# Editing a minibinder against an Enterococcus cecorum SLOG family protein

The target is a SLOG family protein from Enterococcus cecorum, possibly a single domain of it.

Target sequence: MKKRKIIAITGYRNYELGIFQAKDPKLAILYKFIKHSLRQLIDNGAQWFIIGGNLGVELWSAQMAFELKNEGYDIQIGVLLPFQNFGENWQGYNQQTFEEVIQQADYLNFVSQKTYSDPSQLRNHSQFIVSHADVMWAIYDKEFPGKSQYLLKEWGQTGKN

Starting binder: MSEKEAKELIKFAEELLKEAKKEVKKRGDKELEEILKEIEKILREGFKKRDYLTLKIFFGALYFLKLYELIGDEESVKELKKKAKKFFSPYKN

In silico complex, binder last:
């Protein structure tokens, strides 16, 4: 019996995929793929989607989850940021996307209740996310390492695959 | 990804695109027609620029579009999965 209620989401950042504007046709395609994949997860028992707040796939997936919720799916979206000033320097498309997600989250909290001061805050954030998730869903290919490699390494160490 | 592997992938993607375009035109789905046009453009540019991450991600998108929205019978799905298997990482789940 494997729990499938709480889905953690990660994947490439938008800049790792060369996507910098909402009108990029690559993003329109990714939105359809993400939304379909999340719908399948909901059909298999997902009740929560949680993200760490990272740019790209995490924020895009939250936006698609909000759309699914508005269509009547009974789900909750959680945003677990690593520290208090996370994202403070983002501008333009990145800032707008982040703010839109934060405003709509069903649950918003910080793993560290302080501003950034030490890399251990990022490790603690990753450990918190993987410890509270039943399933990890990602847009990622090991052949092309990206920023998600660290969270996915932590997930692999849990043995929950 | 080697250049040889990328050439094999793009050749297979072109076969999938040809089949998908016929089905989408038959259905009259203008939105899917535009999506396929953009996928084709992204794949060709990714191959030309040797951007193999883009190539693999958007080949995956084309593959799932074909499986989910454009194939209507189980035998065709089984054959597509068999042909596509070598283009996906063994760690995909």
């Amino acid at each position: 019996m494997k729990k499938r209620k709480i889905i953690a989401i990660t994947g490439y950042r938008n800049y790792e995929l060369g996507i910098f504007q909402a009108k990029d046709p690559k993003l329109a395609i990714l939105y359809k793929f993400i939304k379909h994949s999340l719908r399948q997860l909901i059909d298999n028992g997902a009740q929560w989607f949680i993200i760490g707040g990272n740019l790209g796939v995490e924020l895009w997936s939250a936006q698609m989850a909000f759309e699914l919720k508005n269509e009547g799916y009974d789900i909750q979206i959680g945003v677990l940021l690593p520290f208090q000033n996370f994202g403070e320097n983002w501008q333009g498309y990145n800032q707008q996307t982040f703010e839109e997600v934060i405003q709509q989250a069903d649950y918003l909290n910080f793993v560290s209740q302080k501003t950034y001061s030490d890399p251990s805050q990022l490790r603690n954030h990753s450990q918190f996310i993987v410890s509270h998730a039943d399933v990890m869903w990602a847009i990622y290919d090991k052949e092309f390492p990206g920023k998600s490699q660290y969270l996915l390494k932590e997930w692999g160490q849990t043995g929950k695959n | 990804m080697s250049e040889k592997e990328a050439k094999e992938l793009i050749k297979f993607a072109e076969e999938l695109l040809k089949e998908a375009k016929k089905e989408v035109k038959k259905r009259g789905d203008k939105e899917l027609e535009e999506i396929l046009k953009e996928i084709e453009k992204i794949l060709r540019e990714g191959f030309k620029k040797r951007d193999y991450l883009t190539l693999k991600i958007f080949f995956g998108a084309l593959y799932f579009l074909k499986l989910y929205e454009l194939i209507g019978d189980e035998e065709s799905v089984k054959e597509l999965k068999k042909k596509a298997k070598k283009f996906f990482s063994p760690y995909k789940n």

All structures and binding effects here are computed predictions, not laboratory measurements.

## Round 1: K56G and Y68K

Claim: the K56G/Y68K variant and the baseline, our starting binder, bind about equally. True or false?

Prediction: False; the variant binds far worse and is dropped.

In binder helix 3, K56 forms salt bridges with target D141 and E143 and lies against F144, while Y68 has no consistent partner. The variant cannot be placed reliably on the target. Glycine removes the charge pairing and tends to destabilize helices, a plausible cause, though Y68K may contribute.

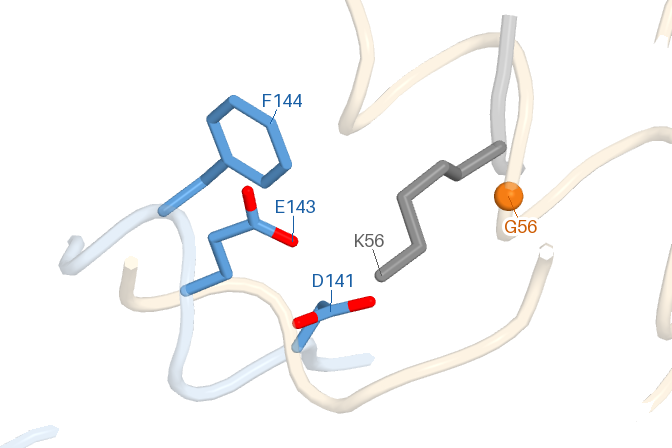
K56G laid onto the earlier pose near target D141, E143 and F144, with the old side chain gray, the new one orange and target residues blue. Dashes in these pictures mark polar contacts in a single prediction; the text goes by what most predictions agree on, which may be fewer bonds.

## Round 2: E38F

Where does the E38F variant land relative to the baseline?

Prediction: Above it; E38F improves modelled binding and enters the baseline.

Position 38 in binder helix 2 rests against target P25 and I29 both before and after. These partners are nonpolar and offer glutamate no compensating charge, so a phenylalanine ring probably covers them more favorably.

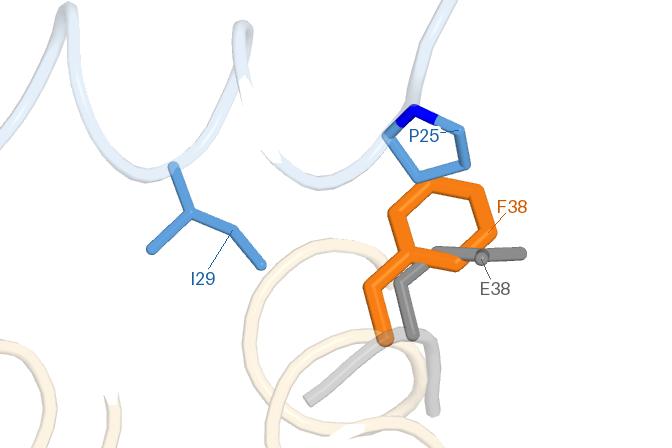
E38F beside target P25 and I29.

## Round 3: Y91H

Would you keep the Y91H variant or drop it?

Prediction: Either way; expected binding hardly shifts, and the baseline stays.

Y91, in the binder's C-terminal loop, only grazes target K142, and histidine makes no lasting contact. That peripheral touch appears to be worth little.

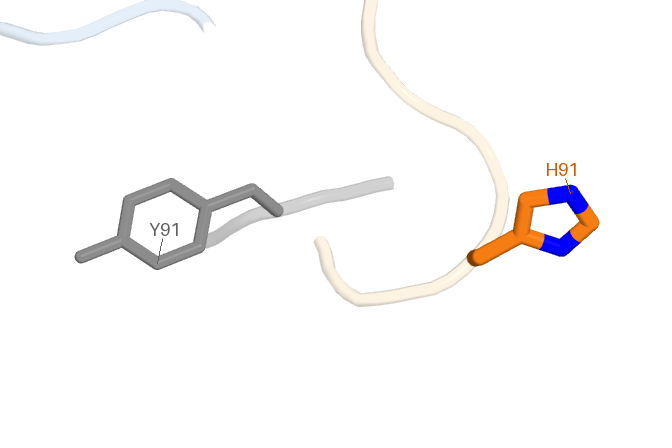
Y91H, with the old binder laid onto the new pose and no target residue close enough to draw.

## Round 4: Y68E

Can you tell me whether Y68E improves or worsens binding?

Prediction: It worsens binding greatly, so Y68 stays.

In binder helix 3, Y68 just brushes target Q40, and glutamate finds no partner. The pose shifts: binder A61 gains target F33, but binder M1 loses its backbone hydrogen bond to target E143 and binder I35 leaves target I29. Tyrosine may help position the helix in a way a charged side chain cannot.

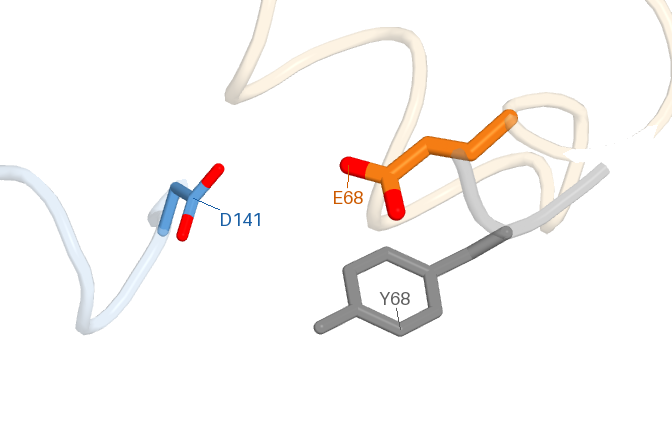
Y68E with target D141, the old binder laid onto the new pose.

## Round 5: I35L

Claim: the I35L variant and the baseline bind about equally. True or false?

Prediction: True, about equally; the baseline retains I35.

In binder helix 2, I35 sits against target A28 and I29. Leucine preserves both contacts and adds target K32. This patch seems to accept either of these similarly sized aliphatic side chains.

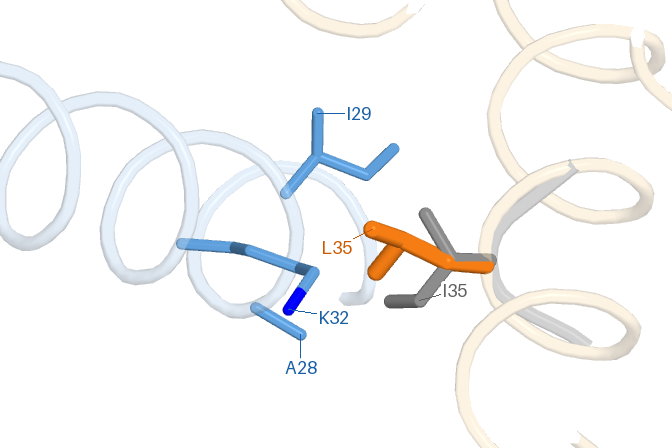
I35L beside target A28, I29 and K32.

## Round 6: L65M and S89N

Where does the L65M/S89N variant land relative to the baseline?

Prediction: On par for binding; neither edit is carried forward.

At position 65 in binder helix 3, neither leucine nor methionine steadily engages the target. In the binder's terminal loop, S89 skims target D141 and K142, and asparagine gives that up. Little interface changes, which fits the result.

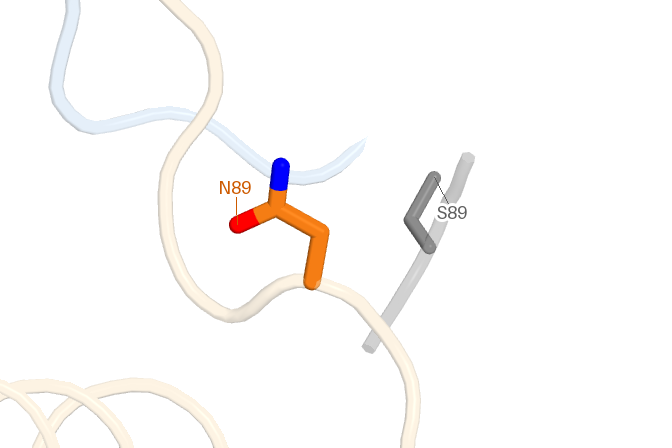
S89N, with the old binder laid onto the new pose and no target residue close enough to draw.

## Round 7: M1K and E69Q

Would you keep the M1K/E69Q variant or drop it?

Prediction: Drop it; computed binding suffers badly.

The binder's N-terminal M1 makes a backbone hydrogen bond to target E143, and E69 in binder helix 3 hydrogen-bonds to target H36. Both bonds disappear, even though lysine could in principle pair with E143. Either loss, or both, could be responsible.

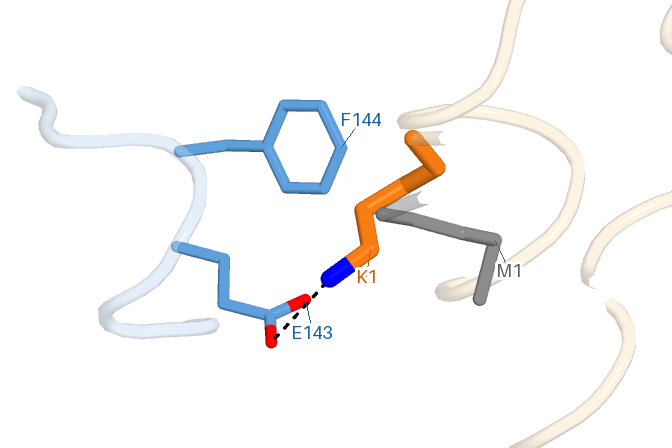
M1K near target E143 and F144.

## Round 8: L32I and F58Y

Can you tell me whether L32I with F58Y improves or worsens binding?

Prediction: The pair worsens it and is set aside.

In binder helix 2, L32 leans on target K32, a contact isoleucine loses. In binder helix 3, tyrosine preserves F58's contacts with target K26, I29 and L30 and adds a hydrogen bond to the K26 backbone. That extra bond is not enough to put the pair ahead.

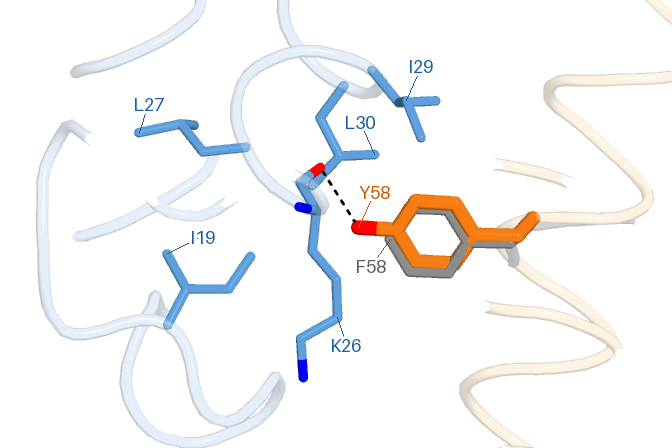
F58Y among target I19, K26, L27, I29 and L30.

## Round 9: L53I

Claim: the L53I variant and the baseline bind about equally. True or false?

Prediction: False; the variant binds much worse, and L53 remains.

Both side chains nestle from binder helix 3 against target Y12, L17 and F144. Binder A61 and Y91 even gain contacts with target F33 and Y140, respectively. The contacts do not explain the drop; perhaps this hydrophobic pocket needs leucine's particular shape.

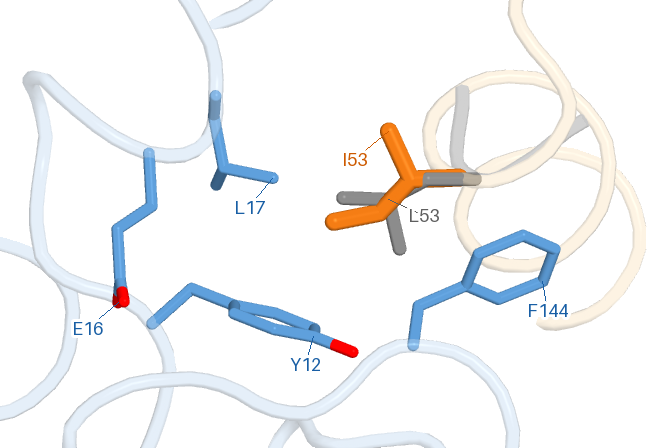
L53I among target Y12, E16, L17 and F144.

## Round 10: I57M and F58W

Where does the I57M/F58W variant land relative to the baseline?

Prediction: Far below it in binding; both edits are discarded.

Both sit in binder helix 3. Methionine extends position 57's reach from target Y12 to L17 and I139 as well, while tryptophan keeps F58's partners, target K26, I29 and L30. Binder L53, however, loses target L17. The longer and bulkier side chains may crowd the interface, but neither can be blamed alone.

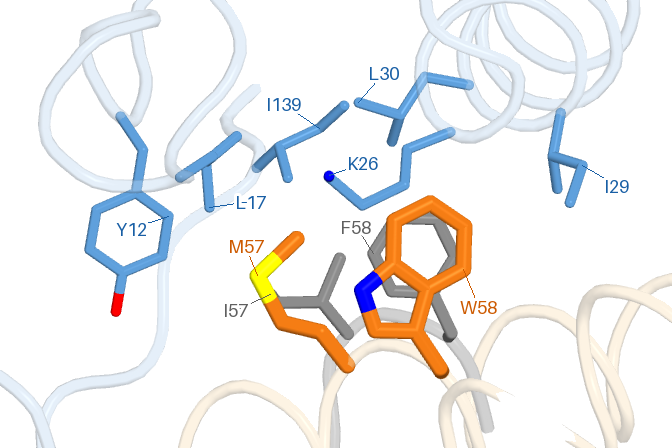
I57M and F58W among target Y12, L17, K26, I29, L30 and I139.

## Round 11: I35F and N93I

Would you keep the I35F/N93I variant or drop it?

Prediction: Drop it; modelled binding suffers.

In binder helix 2, phenylalanine at 35 keeps target I29 but trades A28 for K32. The binder's last residue, previously unengaged, now grazes target M136 and N161. Several contacts appear elsewhere, yet binder F38 loses target I29. The new ring may displace its neighbor, although N93I's share is unknown.

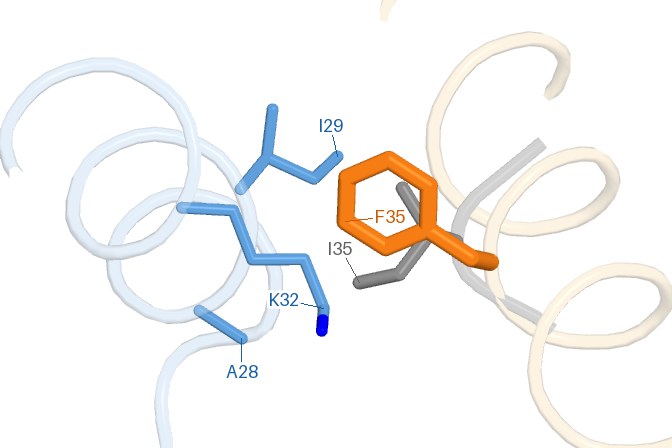
I35F beside target A28, I29 and K32.

## Round 12: L32I

Can you tell me whether L32I alone improves or worsens binding?

Prediction: It worsens binding sharply, so L32 stays.

As in round 8, binder position 32 loses target K32. Binder I35 also loses target I29 and binder F38 loses target P25, despite a new hydrogen bond from binder S89 to target D141. Isoleucine's branch near the backbone may unsettle helix 2. L32I could therefore account for round 8's decline, with F58Y possibly softening it.

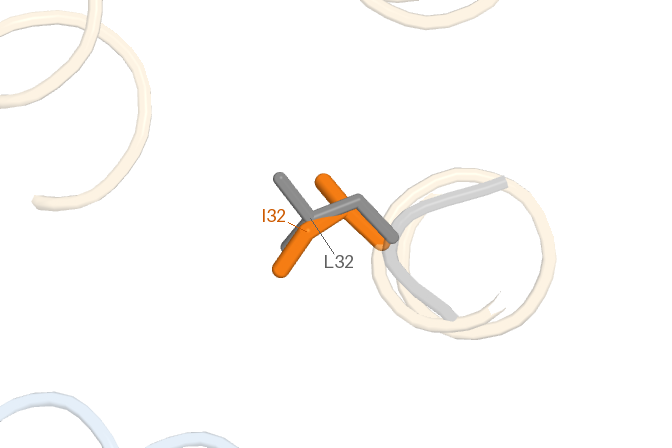
L32I, with the old binder laid onto the new pose and no target residue close enough to draw.

## Round 13: A13G

Claim: the A13G variant and the baseline bind about equally. True or false?

Prediction: False; the variant binds far worse and is rejected.

Position 13 in binder helix 1 has no steady target contact either way, so the interface offers no explanation. Glycine's flexibility and missing methyl group may weaken the fold supporting the binding helices.

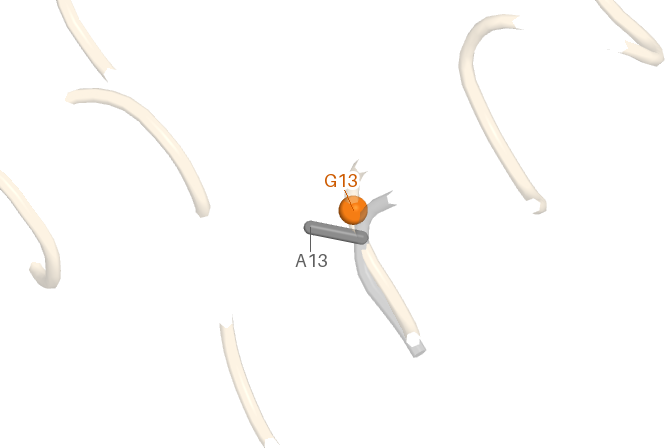
A13G, with no target residue close enough to draw.

## Round 14: L53W

Where does the L53W variant land relative to the baseline?

Prediction: Far below it for binding; the baseline is unchanged.

Leucine in binder helix 3 fits against target Y12, L17 and F144, whereas the tryptophan variant yields no trustworthy pose. The large ring probably overfills the pocket. Together with L53I, this suggests that hydrophobicity alone is insufficient here.

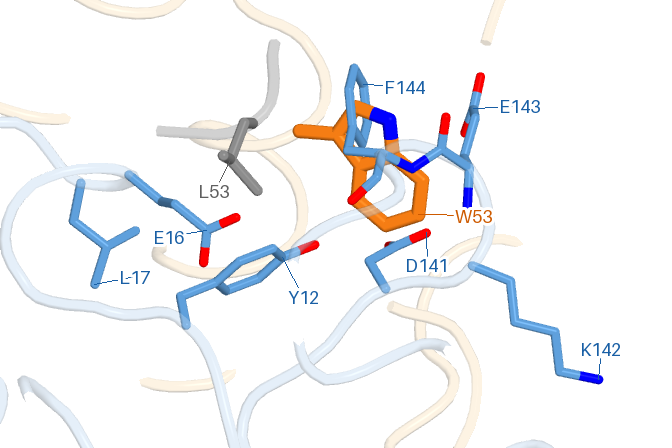
L53W laid onto the earlier pose near target Y12, E16, L17 and D141 through F144.

## Round 15: I42V and L65F

Would you keep the I42V/L65F variant or drop it?

Prediction: Keep it; expected binding improves, and both edits join E38F in the baseline.

In binder helix 2, valine retains I42's contact with target K26 and adds I29. In binder helix 3, phenylalanine reaches target K32 and F33, which leucine and methionine did not steadily do. Binder F38 also gains target A28. The ring may fill a gap while the smaller valine lets helix 2 settle closer, but the credit cannot be divided.

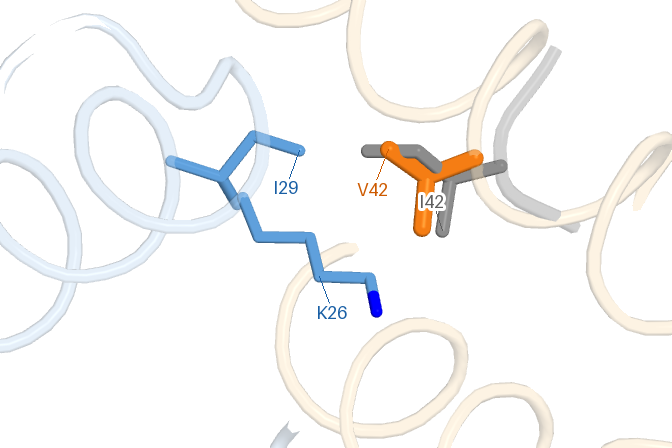
I42V beside target K26 and I29.

## Round 16: I57T

Can you tell me whether I57T improves or worsens binding?

Prediction: It worsens binding severely, so I57 is retained.

In binder helix 3, I57 presses against target Y12 and I139. Threonine only brushes these and L17, and binder F64 loses target Q40. A smaller, polar side chain probably fills this hydrophobic site poorly.

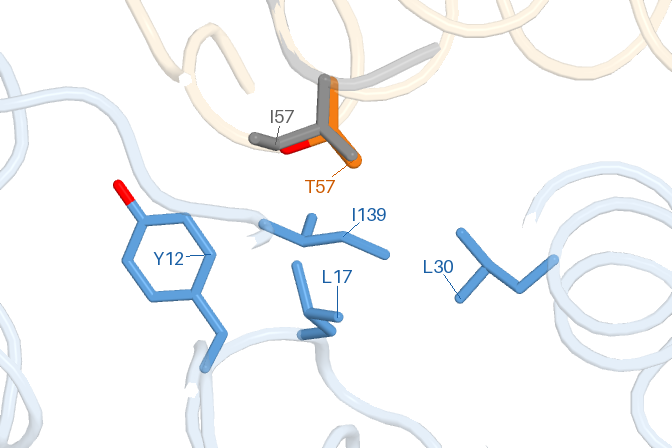
I57T among target Y12, L17, L30 and I139.

## The resulting design

The best design overall carries E38F, I42V and L65F. It is predicted to bind far better than the start, with a confidently modelled interface.

Final binder: MSEKEAKELIKFAEELLKEAKKEVKKRGDKELEEILKFIEKVLREGFKKRDYLTLKIFFGALYFFKLYELIGDEESVKELKKKAKKFFSPYKN

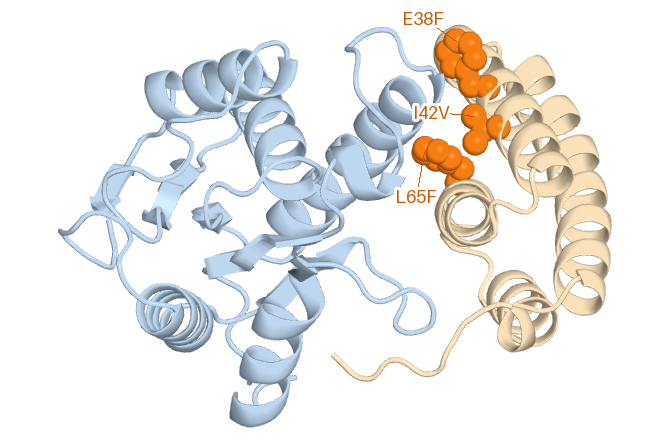
The whole final complex, with the target pale blue, the binder pale orange and side chains that differ from the start as orange spheres.

## What this target wants

The predictions favor closely fitted nonpolar side chains on binder helices 2 and 3. Along the target's P25–F33 stretch, they favor leucine at binder position 32, isoleucine or leucine at 35, phenylalanine at 38, an aromatic ring at 58, and valine at 42 together with phenylalanine at 65. The target's Y12, L17, I139 and F144 patch appears choosier, preferring binder L53 and I57.

Around this core, the favored design keeps salt bridges from binder K56 to target D141 and E143 and from binder E31 to target K32, plus binder M1's backbone bond to target E143. Binder Y68 matters despite its light contact, whereas loop positions 89 and 91 seem more tolerant.

On the binder, the predictions argue against glycine in the helices, glutamate at 68, threonine at 57, tryptophan at 53, and even the modest swap of leucine for isoleucine at 32 or 53.